# Mutating a nanobody against an RsbU N-terminal domain

An aspartate sits on a helix of our target, and a nanobody gathers around it, offering an arginine from one loop and backbone hydrogen bonds from another. The target is a phosphoserine phosphatase RsbU N-terminal domain-containing protein from Micrococcales.

Target sequence: MSPHRPARLVVDDLTQDYRATLRRFLPRRDEAARESAYELGRHAFTGGISLLVMTRIHQNVAIEVLRETGPDDRVDVAERSGELLLEVLAAYDMSHRSVLEPRHDDRTP

Starting nanobody: QVQLQESGGGLVQPGGSLRLSCAASGSDLIIRIFGWYRQDPGKGRELVALIAKIGVPAYAGSVKGRFTISRDNAKNTVYLEMSSLKPEDTAVYYCNADVQISKTSLEDFWGQGTQVTVSS

In silico complex, binder last:
Amino acid sequence: MSPHRPARLVVDDLTQDYRATLRRFLPRRDEAARESAYELGRHAFTGGISLLVMTRIHQNVAIEVLRETGPDDRVDVAERSGELLLEVLAAYDMSHRSVLEPRHDDRTP
Amino acid sequence: QVQLQESGGGLVQPGGSLRLSCAASGSDLIIRIFGWYRQDPGKGRELVALIAKIGVPAYAGSVKGRFTISRDNAKNTVYLEMSSLKPEDTAVYYCNADVQISKTSLEDFWGQGTQVTVSS
Repeated sequence: MSPHRPARLVVDDLTQDYRATLRRFLPRRDEAARESAYELGRHAFTGGISLLVMTRIHQNVAIEVLRETGPDDRVDVAERSGELLLEVLAAYDMSHRSVLEPRHDDRTP
Repeated sequence: QVQLQESGGGLVQPGGSLRLSCAASGSDLIIRIFGWYRQDPGKGRELVALIAKIGVPAYAGSVKGRFTISRDNAKNTVYLEMSSLKPEDTAVYYCNADVQISKTSLEDFWGQGTQVTVSS
């Protein structure tokens, strides 16, 4: 039995790419970085990464950045990191709706 | 020390296609994000496309559906396939790379640029 699995390698690379994306987003709310976060979320969903795992990735990366952030900027950086998390969550939300309602979307749950 | 070398620019007619390439050289590189930017003289560089190491792309709205970014991680090379080119795509195109230098740190590097001209 292998001690690691393809999903673990995907999570490690996803973590690193998310970190790079968040750090590119934070200084200016770069729109392409925002779109990249959405697309990383879609990729993660398609690859079977649970929302809980993706949220943990965000939490770990955001804490890393906040530890480097001076007191005067901490609230702003926290707010911006939360904006990027919302893009990821939107990707999961839209992907779940597509799976649950494949015939055509209505606003039905 | 990381060096980025673009190639593939040139003159093309409207509606034409070009393929840009950018190869990164250096020891033990881990490039997290490759990007293509473009620039008119005297202005800042405008993002065109990004691609994460796991292969996830993102595009500026003005190029969606016409441009495709891809990367070859074994060769540390990024590509931009440009189709349905328009005169407004005329610019100097720059390769950009966010290189992982530690577990939590990145440093970005830029190429010298390659000219793309779309003209009748």

Residues are numbered sequentially along each chain, without an antibody numbering scheme. Every structure here is computed, and every effect comes from comparing predicted interfaces rather than from measurement.

That aspartate is the target's Asp17. The binder's CDR1 loop meets it and its neighbour Asp13, while CDR2 stretches from there across the target's Leu40 and His43 toward Ala32. CDR3 lies along the target's Gln16, Arg19, Arg23 and Arg24. Each mutant changes one binder residue and is compared with the baseline, the best design so far.

## Ala52→Leu

The Ala52→Leu mutant shows greatly improved predicted binding to the target. In CDR2, alanine rests against the target's Asp17 alone. Leucine keeps that contact and extends to the target's Leu40, while the binder's Ile33 picks up Arg24. The longer side chain probably fills space beside a hydrophobic surface that alanine cannot reach. This mutant becomes the baseline.

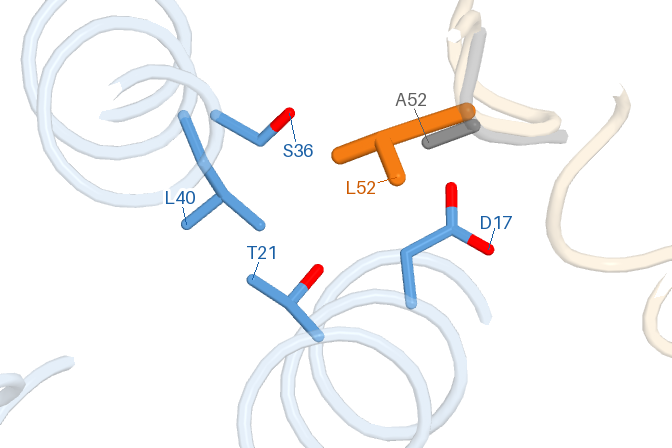
Ala52→Leu, with the old side chain in gray, the new one in orange and the target's Asp17, Thr21, Ser36 and Leu40 in blue. Here and below, any dashes link polar atoms that lie close in one sampled model; a bond that most other predictions lack is treated as absent in the text.

## Val56→Phe

The CDR2 mutation Val56→Phe sharply weakens modelled binding. Valine nestles against the target's Glu39, Leu40 and His43, and phenylalanine loses Leu40. The binder's Ile54 also lets go of His43, and its Leu50 of Arg24. A broad, rigid ring may fit poorly here and disturb the rest of the loop. Valine stays.

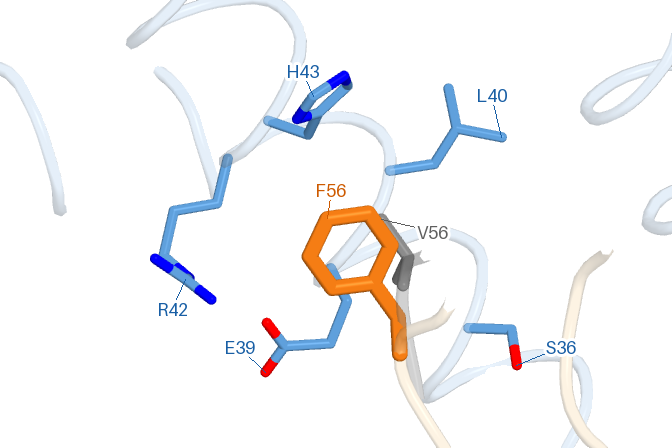
Val56→Phe beside the target's Glu39, Leu40, Arg42 and His43.

## Ile54→Thr

Relative to the baseline, Ile54→Thr greatly weakens the predicted association. This CDR2 isoleucine spans two target helices, touching Asp13 and Asp17 on one and Leu40 and His43 on the other. Threonine adds a hydrogen bond to Asp17 but loses Leu40 and His43, and the backbone bond from the binder's Lys53 to Asp17 disappears. The new polar contact apparently cannot replace the nonpolar bridge, so isoleucine is retained.

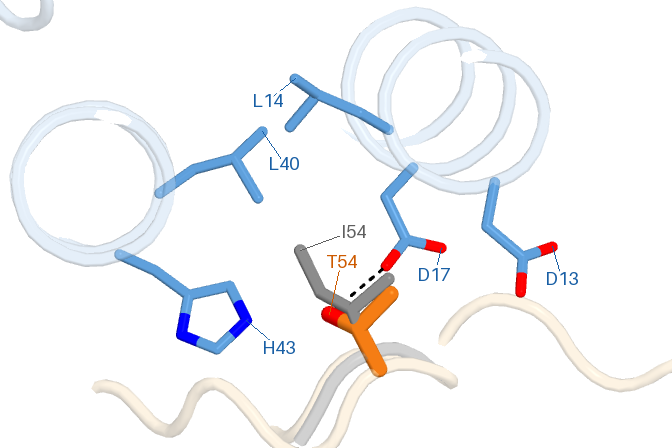
Ile54→Thr among the target's Asp13, Asp17, Leu40 and His43.

## Lys53→Leu

The Lys53→Leu mutant shows much poorer computed binding and is dropped. Lysine, in CDR2, forms a salt bridge with the target's Asp13 and a backbone hydrogen bond to Asp17. Leucine preserves only the backbone bond. The lost bridge need not be the whole explanation, since placing a greasy side chain beside acidic groups may carry its own cost.

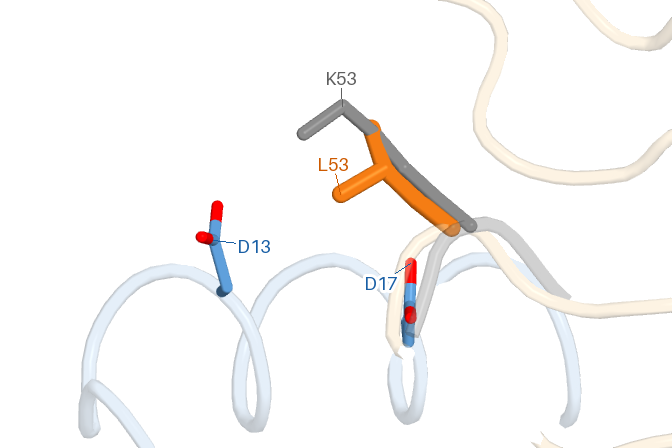
Lys53→Leu next to the target's Asp13 and Asp17.

## Ala58→Tyr

Further along CDR2, Ala58→Tyr leaves predicted binding about where it was. Alanine touches the target's Glu35 and Ser36, whereas tyrosine touches Ala32 and Glu35. Elsewhere, the binder's Leu47 loses Ala32, its Arg32 loses Ala20 and its Ile33 loses Arg24. The ring seems to trade contacts without a net gain, and it is not adopted.

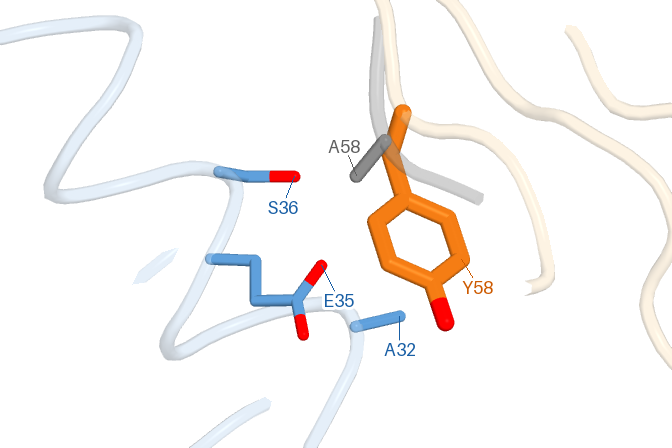
Ala58→Tyr near the target's Ala32, Glu35 and Ser36.

## Lys103→Arg

Compared with the baseline, Lys103→Arg makes little difference to the modelled association. This CDR3 position hydrogen-bonds to the target's Gln16 and Arg19 through backbone contacts, both before and after. Such bonds need not depend on the side chain, which probably explains the indifference. Lysine remains.

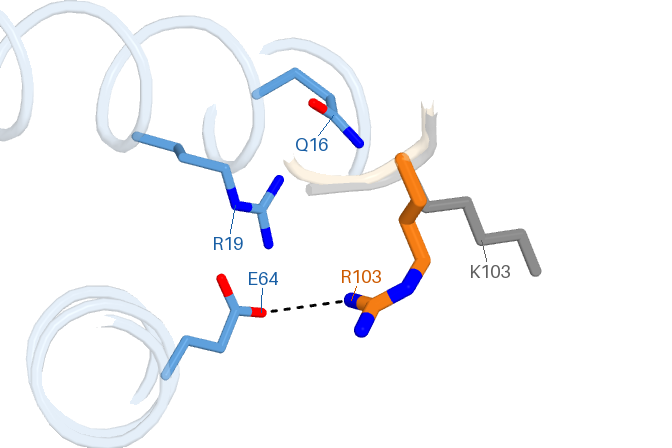
Lys103→Arg with the target's Gln16, Arg19 and Glu64.

## Ala58→Ile

The Ala58→Ile mutant shows improved predicted binding. Isoleucine keeps alanine's contacts with the target's Glu35 and Ser36 and adds Glu39, although the binder's Leu50 eases away from Arg24 and Ala32, and its Val56 from Leu40. Glutamate has a nonpolar stem beneath its charged tip, and a branched side chain may settle against it better than tyrosine's flat ring does. Ile58 joins Leu52 in the baseline.

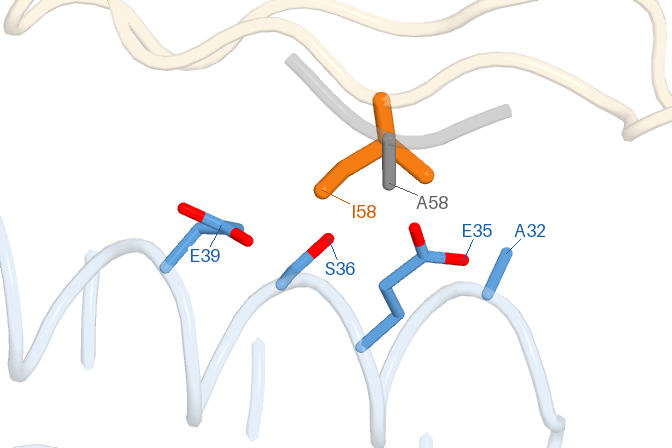
Ala58→Ile along the target's Ala32, Glu35, Ser36 and Glu39.

## Val56→Arg

The CDR2 mutation Val56→Arg leaves computed binding essentially as is. Valine now touches the target's Glu39 and His43. Arginine gives up His43 and gains a salt bridge and a backbone hydrogen bond with Glu39, but lies against the target's like-charged Arg42. Among other shifts, the binder's Lys53 loses its bridge to Asp13. Flexibility may let arginine fit where phenylalanine struggles, with gains and losses cancelling. Valine is kept.

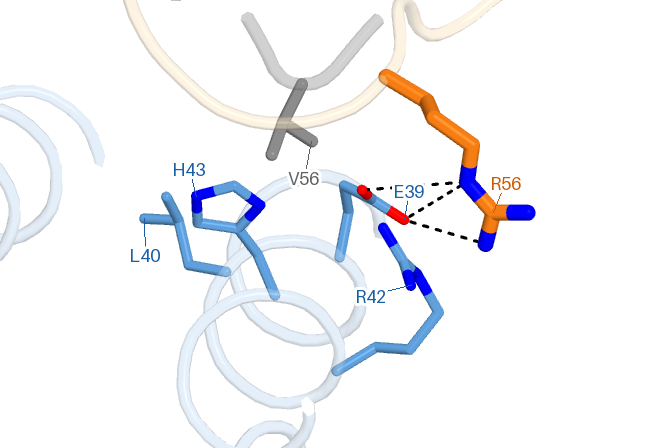
Val56→Arg beside the target's Glu39, Leu40, Arg42 and His43.

## Tyr59→Lys

Relative to the baseline, Tyr59→Lys weakens the predicted association and is set aside. This CDR2 tyrosine only grazes the target's Glu35, and lysine only grazes Ala32, so direct contacts explain little. The binder's Ile54, Val56 and Pro57 gain contacts, while in CDR1 its Arg32 loses Ala20 and a hydrogen bond to the Asp13 backbone, and its Ile33 loses Arg24. The whole binder may sit slightly differently.

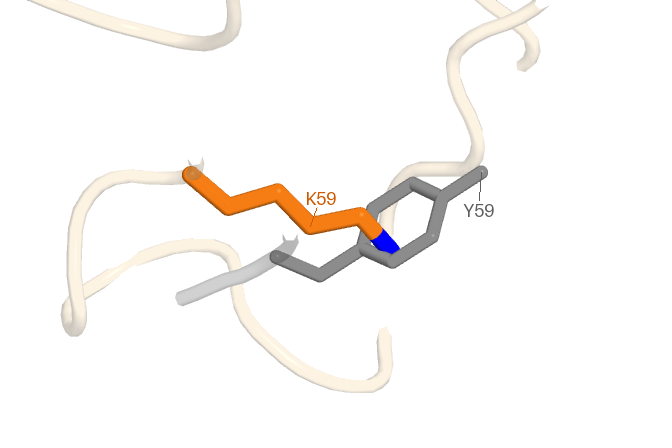
Tyr59→Lys, with no target residue close enough to be drawn.

## Leu50→Lys

The Leu50→Lys mutant shows greatly reduced modelled binding. In the baseline, this CDR2 leucine just brushes the target's Arg24, Ala32 and Ser36. Lysine settles against Ala32, but the binder's Asn96 and Ile33 both lose Arg24, and its Arg32 loses the bond to the Asp13 backbone. A positive charge near the target's Arg24 plausibly costs more than any added packing repays. The baseline stands.

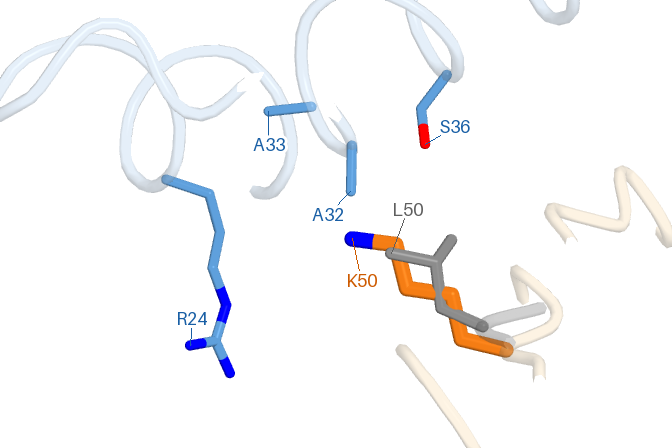
Leu50→Lys near the target's Arg24, Ala32 and Ser36.

## Asp98→Thr

In CDR3, Asp98→Thr leaves predicted binding roughly unchanged. Aspartate's salt bridge with the target's Arg24 becomes a hydrogen bond from threonine, and the binder's Thr104 loses its backbone bond to Arg23. A neutral polar partner seems enough for Arg24 at this position, but it offers no advantage, so aspartate stays.

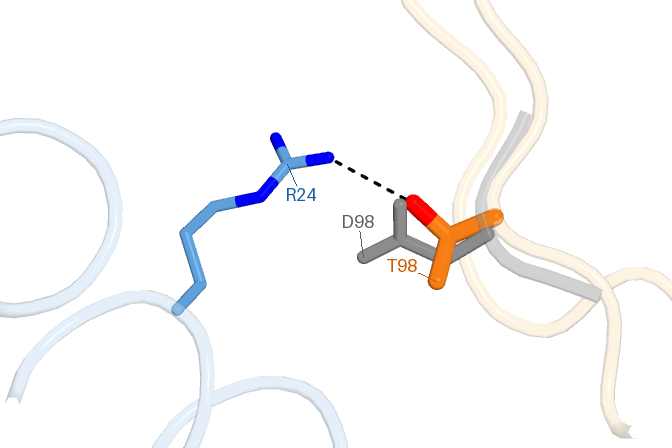
Asp98→Thr facing the target's Arg24.

## Leu50→Thr

Against the baseline, Leu50→Thr strengthens the computed association. Threonine itself does even less than leucine, only skimming the target's Ser36. The gains appear elsewhere: the binder's Val56 regains Leu40, its Ile58 reaches Ala32, and its Asp108 forms a salt bridge with Arg24. A small, uncharged residue may let the surrounding surfaces close together without the repulsion that lysine risks. Thr50 enters the baseline alongside Leu52 and Ile58.

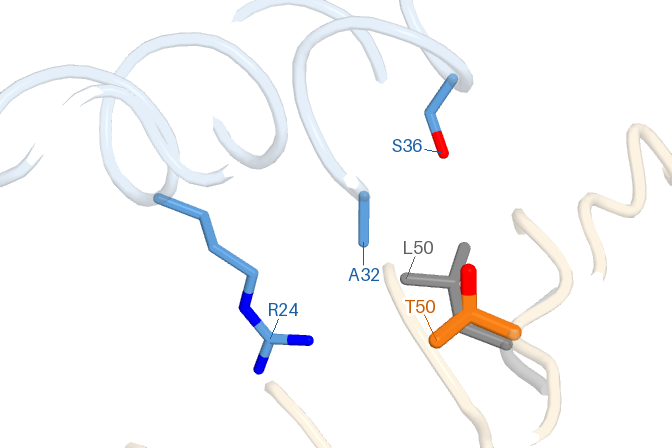
Leu50→Thr near the target's Arg24, Ala32 and Ser36.

## Ile54→His

The Ile54→His mutant shows far weaker predicted binding and is discarded. Isoleucine links the target's Asp13 and Asp17 to Leu40 and His43, but with histidine the complex cannot be placed reliably, so there are no new contacts to interpret. Together with the threonine mutant, this suggests that the spot needs an aliphatic side chain of about isoleucine's shape.

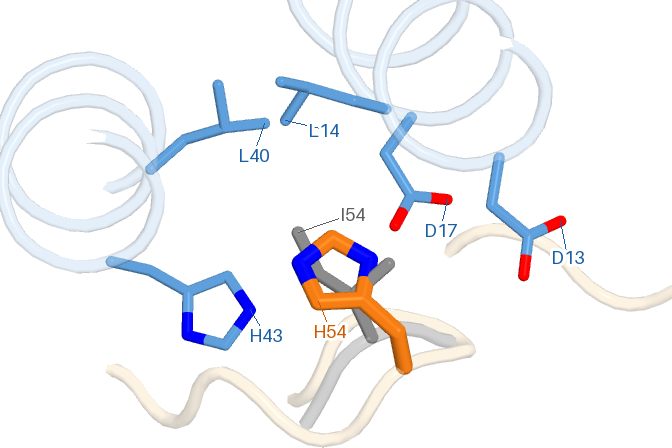
Ile54→His with the target's Asp13, Asp17, Leu40 and His43.

## Thr104→Ile

The CDR3 mutation Thr104→Ile has little effect on modelled binding. Both residues lie against the target's Arg19 and Glu64 and make a backbone hydrogen bond with Arg23. Nearby, the binder's Gln100 gains a hydrogen bond to Gln16. The two side chains branch alike, so threonine's hydroxyl is probably dispensable. The mutation is not carried forward.

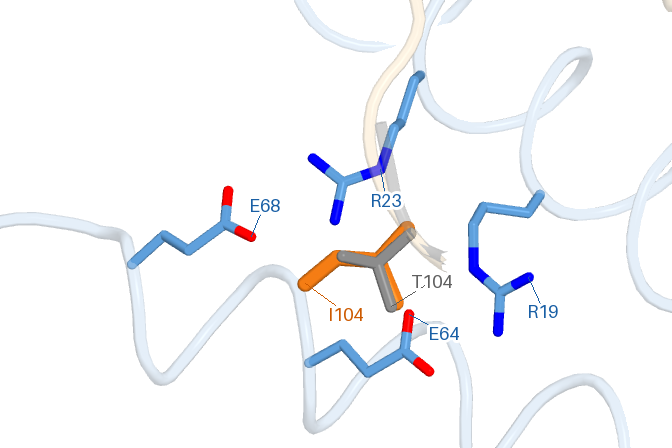
Thr104→Ile beside the target's Arg19, Arg23 and Glu64.

## Lys103→Gln

Relative to the baseline, Lys103→Gln does not appreciably alter the predicted association. The backbone hydrogen bonds with the target's Gln16 and Arg19 survive the removal of the charge. As with arginine, this CDR3 position appears to contribute mainly through its main chain. Lysine stays in place.

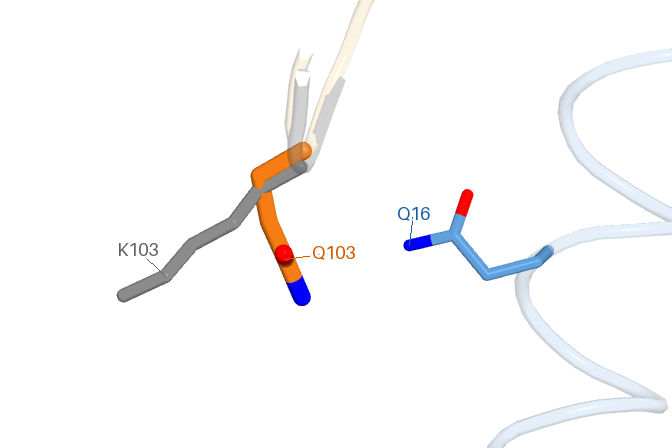
Lys103→Gln next to the target's Gln16.

## Pro57→Ser

The Pro57→Ser mutant shows about the same computed binding as the baseline. Either residue makes only glancing contact with the target's Glu39. The binder's Gln100 gains a hydrogen bond to Gln16, while its Ile58 loses Ser36 and its Asp108 loses Arg24. CDR2 does not seem to depend on proline's rigidity, though nothing favors replacing it, and proline remains.

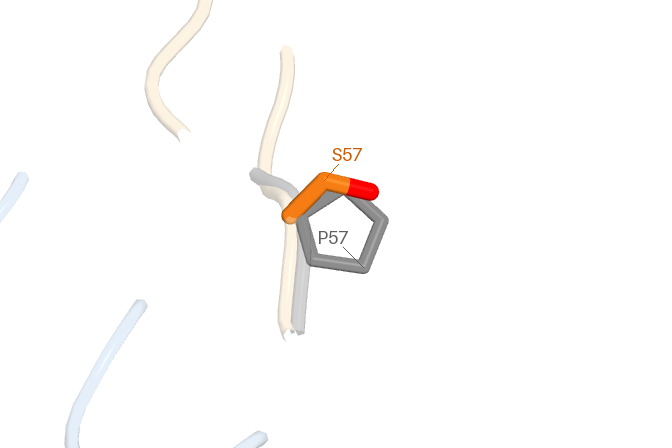
Pro57→Ser, with no target residue near enough to appear.

## Leu106→Gly

In CDR3, Leu106→Gly leaves predicted binding much as it is. Leucine rests on the target's Ala20, whereas glycine makes no stable contact, and the binder's Asp98 loses its salt bridge with Arg24. The contacts do not explain why these losses cost so little. The baseline keeps leucine.

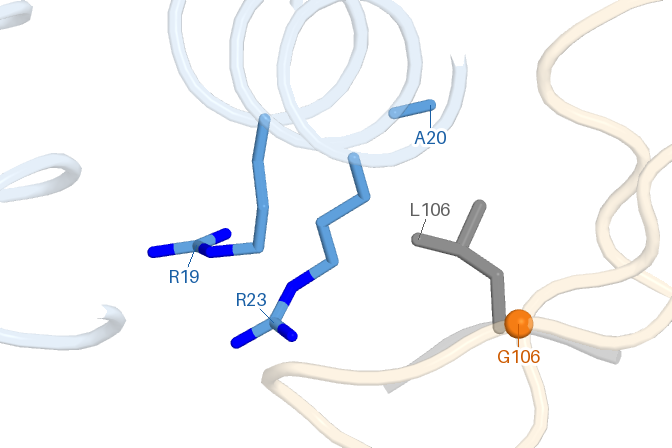
Leu106→Gly near the target's Arg19, Ala20 and Arg23.

## Lys53→Asn

Compared with the baseline, Lys53→Asn barely changes the modelled association and is not adopted. Like leucine earlier, asparagine loses the salt bridge with the target's Asp13 and keeps the backbone bond to Asp17, yet it avoids leucine's large penalty. The baselines differ, so the comparison is imperfect, but polarity may matter more than charge at this CDR2 position.

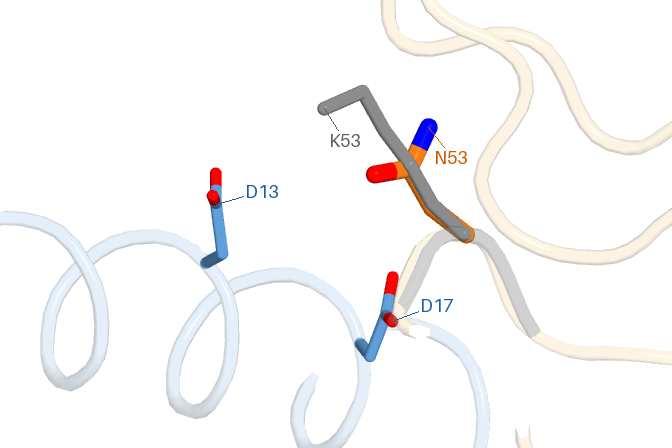
Lys53→Asn next to the target's Asp13 and Asp17.

## What this target wants from a binder

The best design is Leu50→Thr + Ala52→Leu + Ala58→Ile, with all its mutations in CDR2. It is predicted to bind far better than the starting nanobody, and its interface is modelled with confidence.

Final nanobody: QVQLQESGGGLVQPGGSLRLSCAASGSDLIIRIFGWYRQDPGKGRELVATILKIGVPIYAGSVKGRFTISRDNAKNTVYLEMSSLKPEDTAVYYCNADVQISKTSLEDFWGQGTQVTVSS

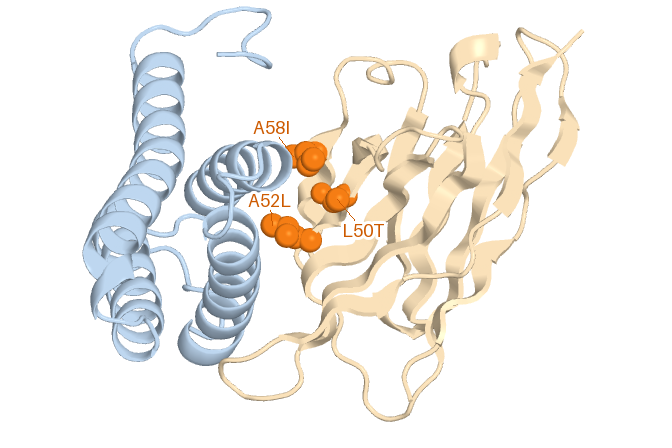
The whole final complex, with the target in pale blue, the binder in pale orange and the mutated side chains as orange spheres.

The predictions favor aliphatic packing by CDR2 against the target's helices. The binder's Leu52 and Ile54 connect the target's Asp17 to Leu40, with Ile54 also reaching His43. Its Val56 covers Glu39, Leu40 and His43, and its Ile58 follows the helix from Ala32 to Glu39. Beside these, binder position 50 does best small and uncharged, and position 53 appears to need a polar side chain.

Polar contacts surround this patch. The binder's Arg32 pairs with the target's Asp13 and Asp17, its Lys64 with Glu35, and its Asn96, Asp98 and Asp108 with Arg24. Of these, only Asp98 is varied, and its charge looks optional. Binder positions 57, 103, 104 and 106 also tolerate the substitutions tried.

The predictions argue against lysine at binder positions 50 and 59, leucine at 53, threonine or histidine at 54, and phenylalanine at 56. Above all, they favor keeping the binder's Ile54 and filling the space around the target's Leu40 with well-fitted aliphatic side chains.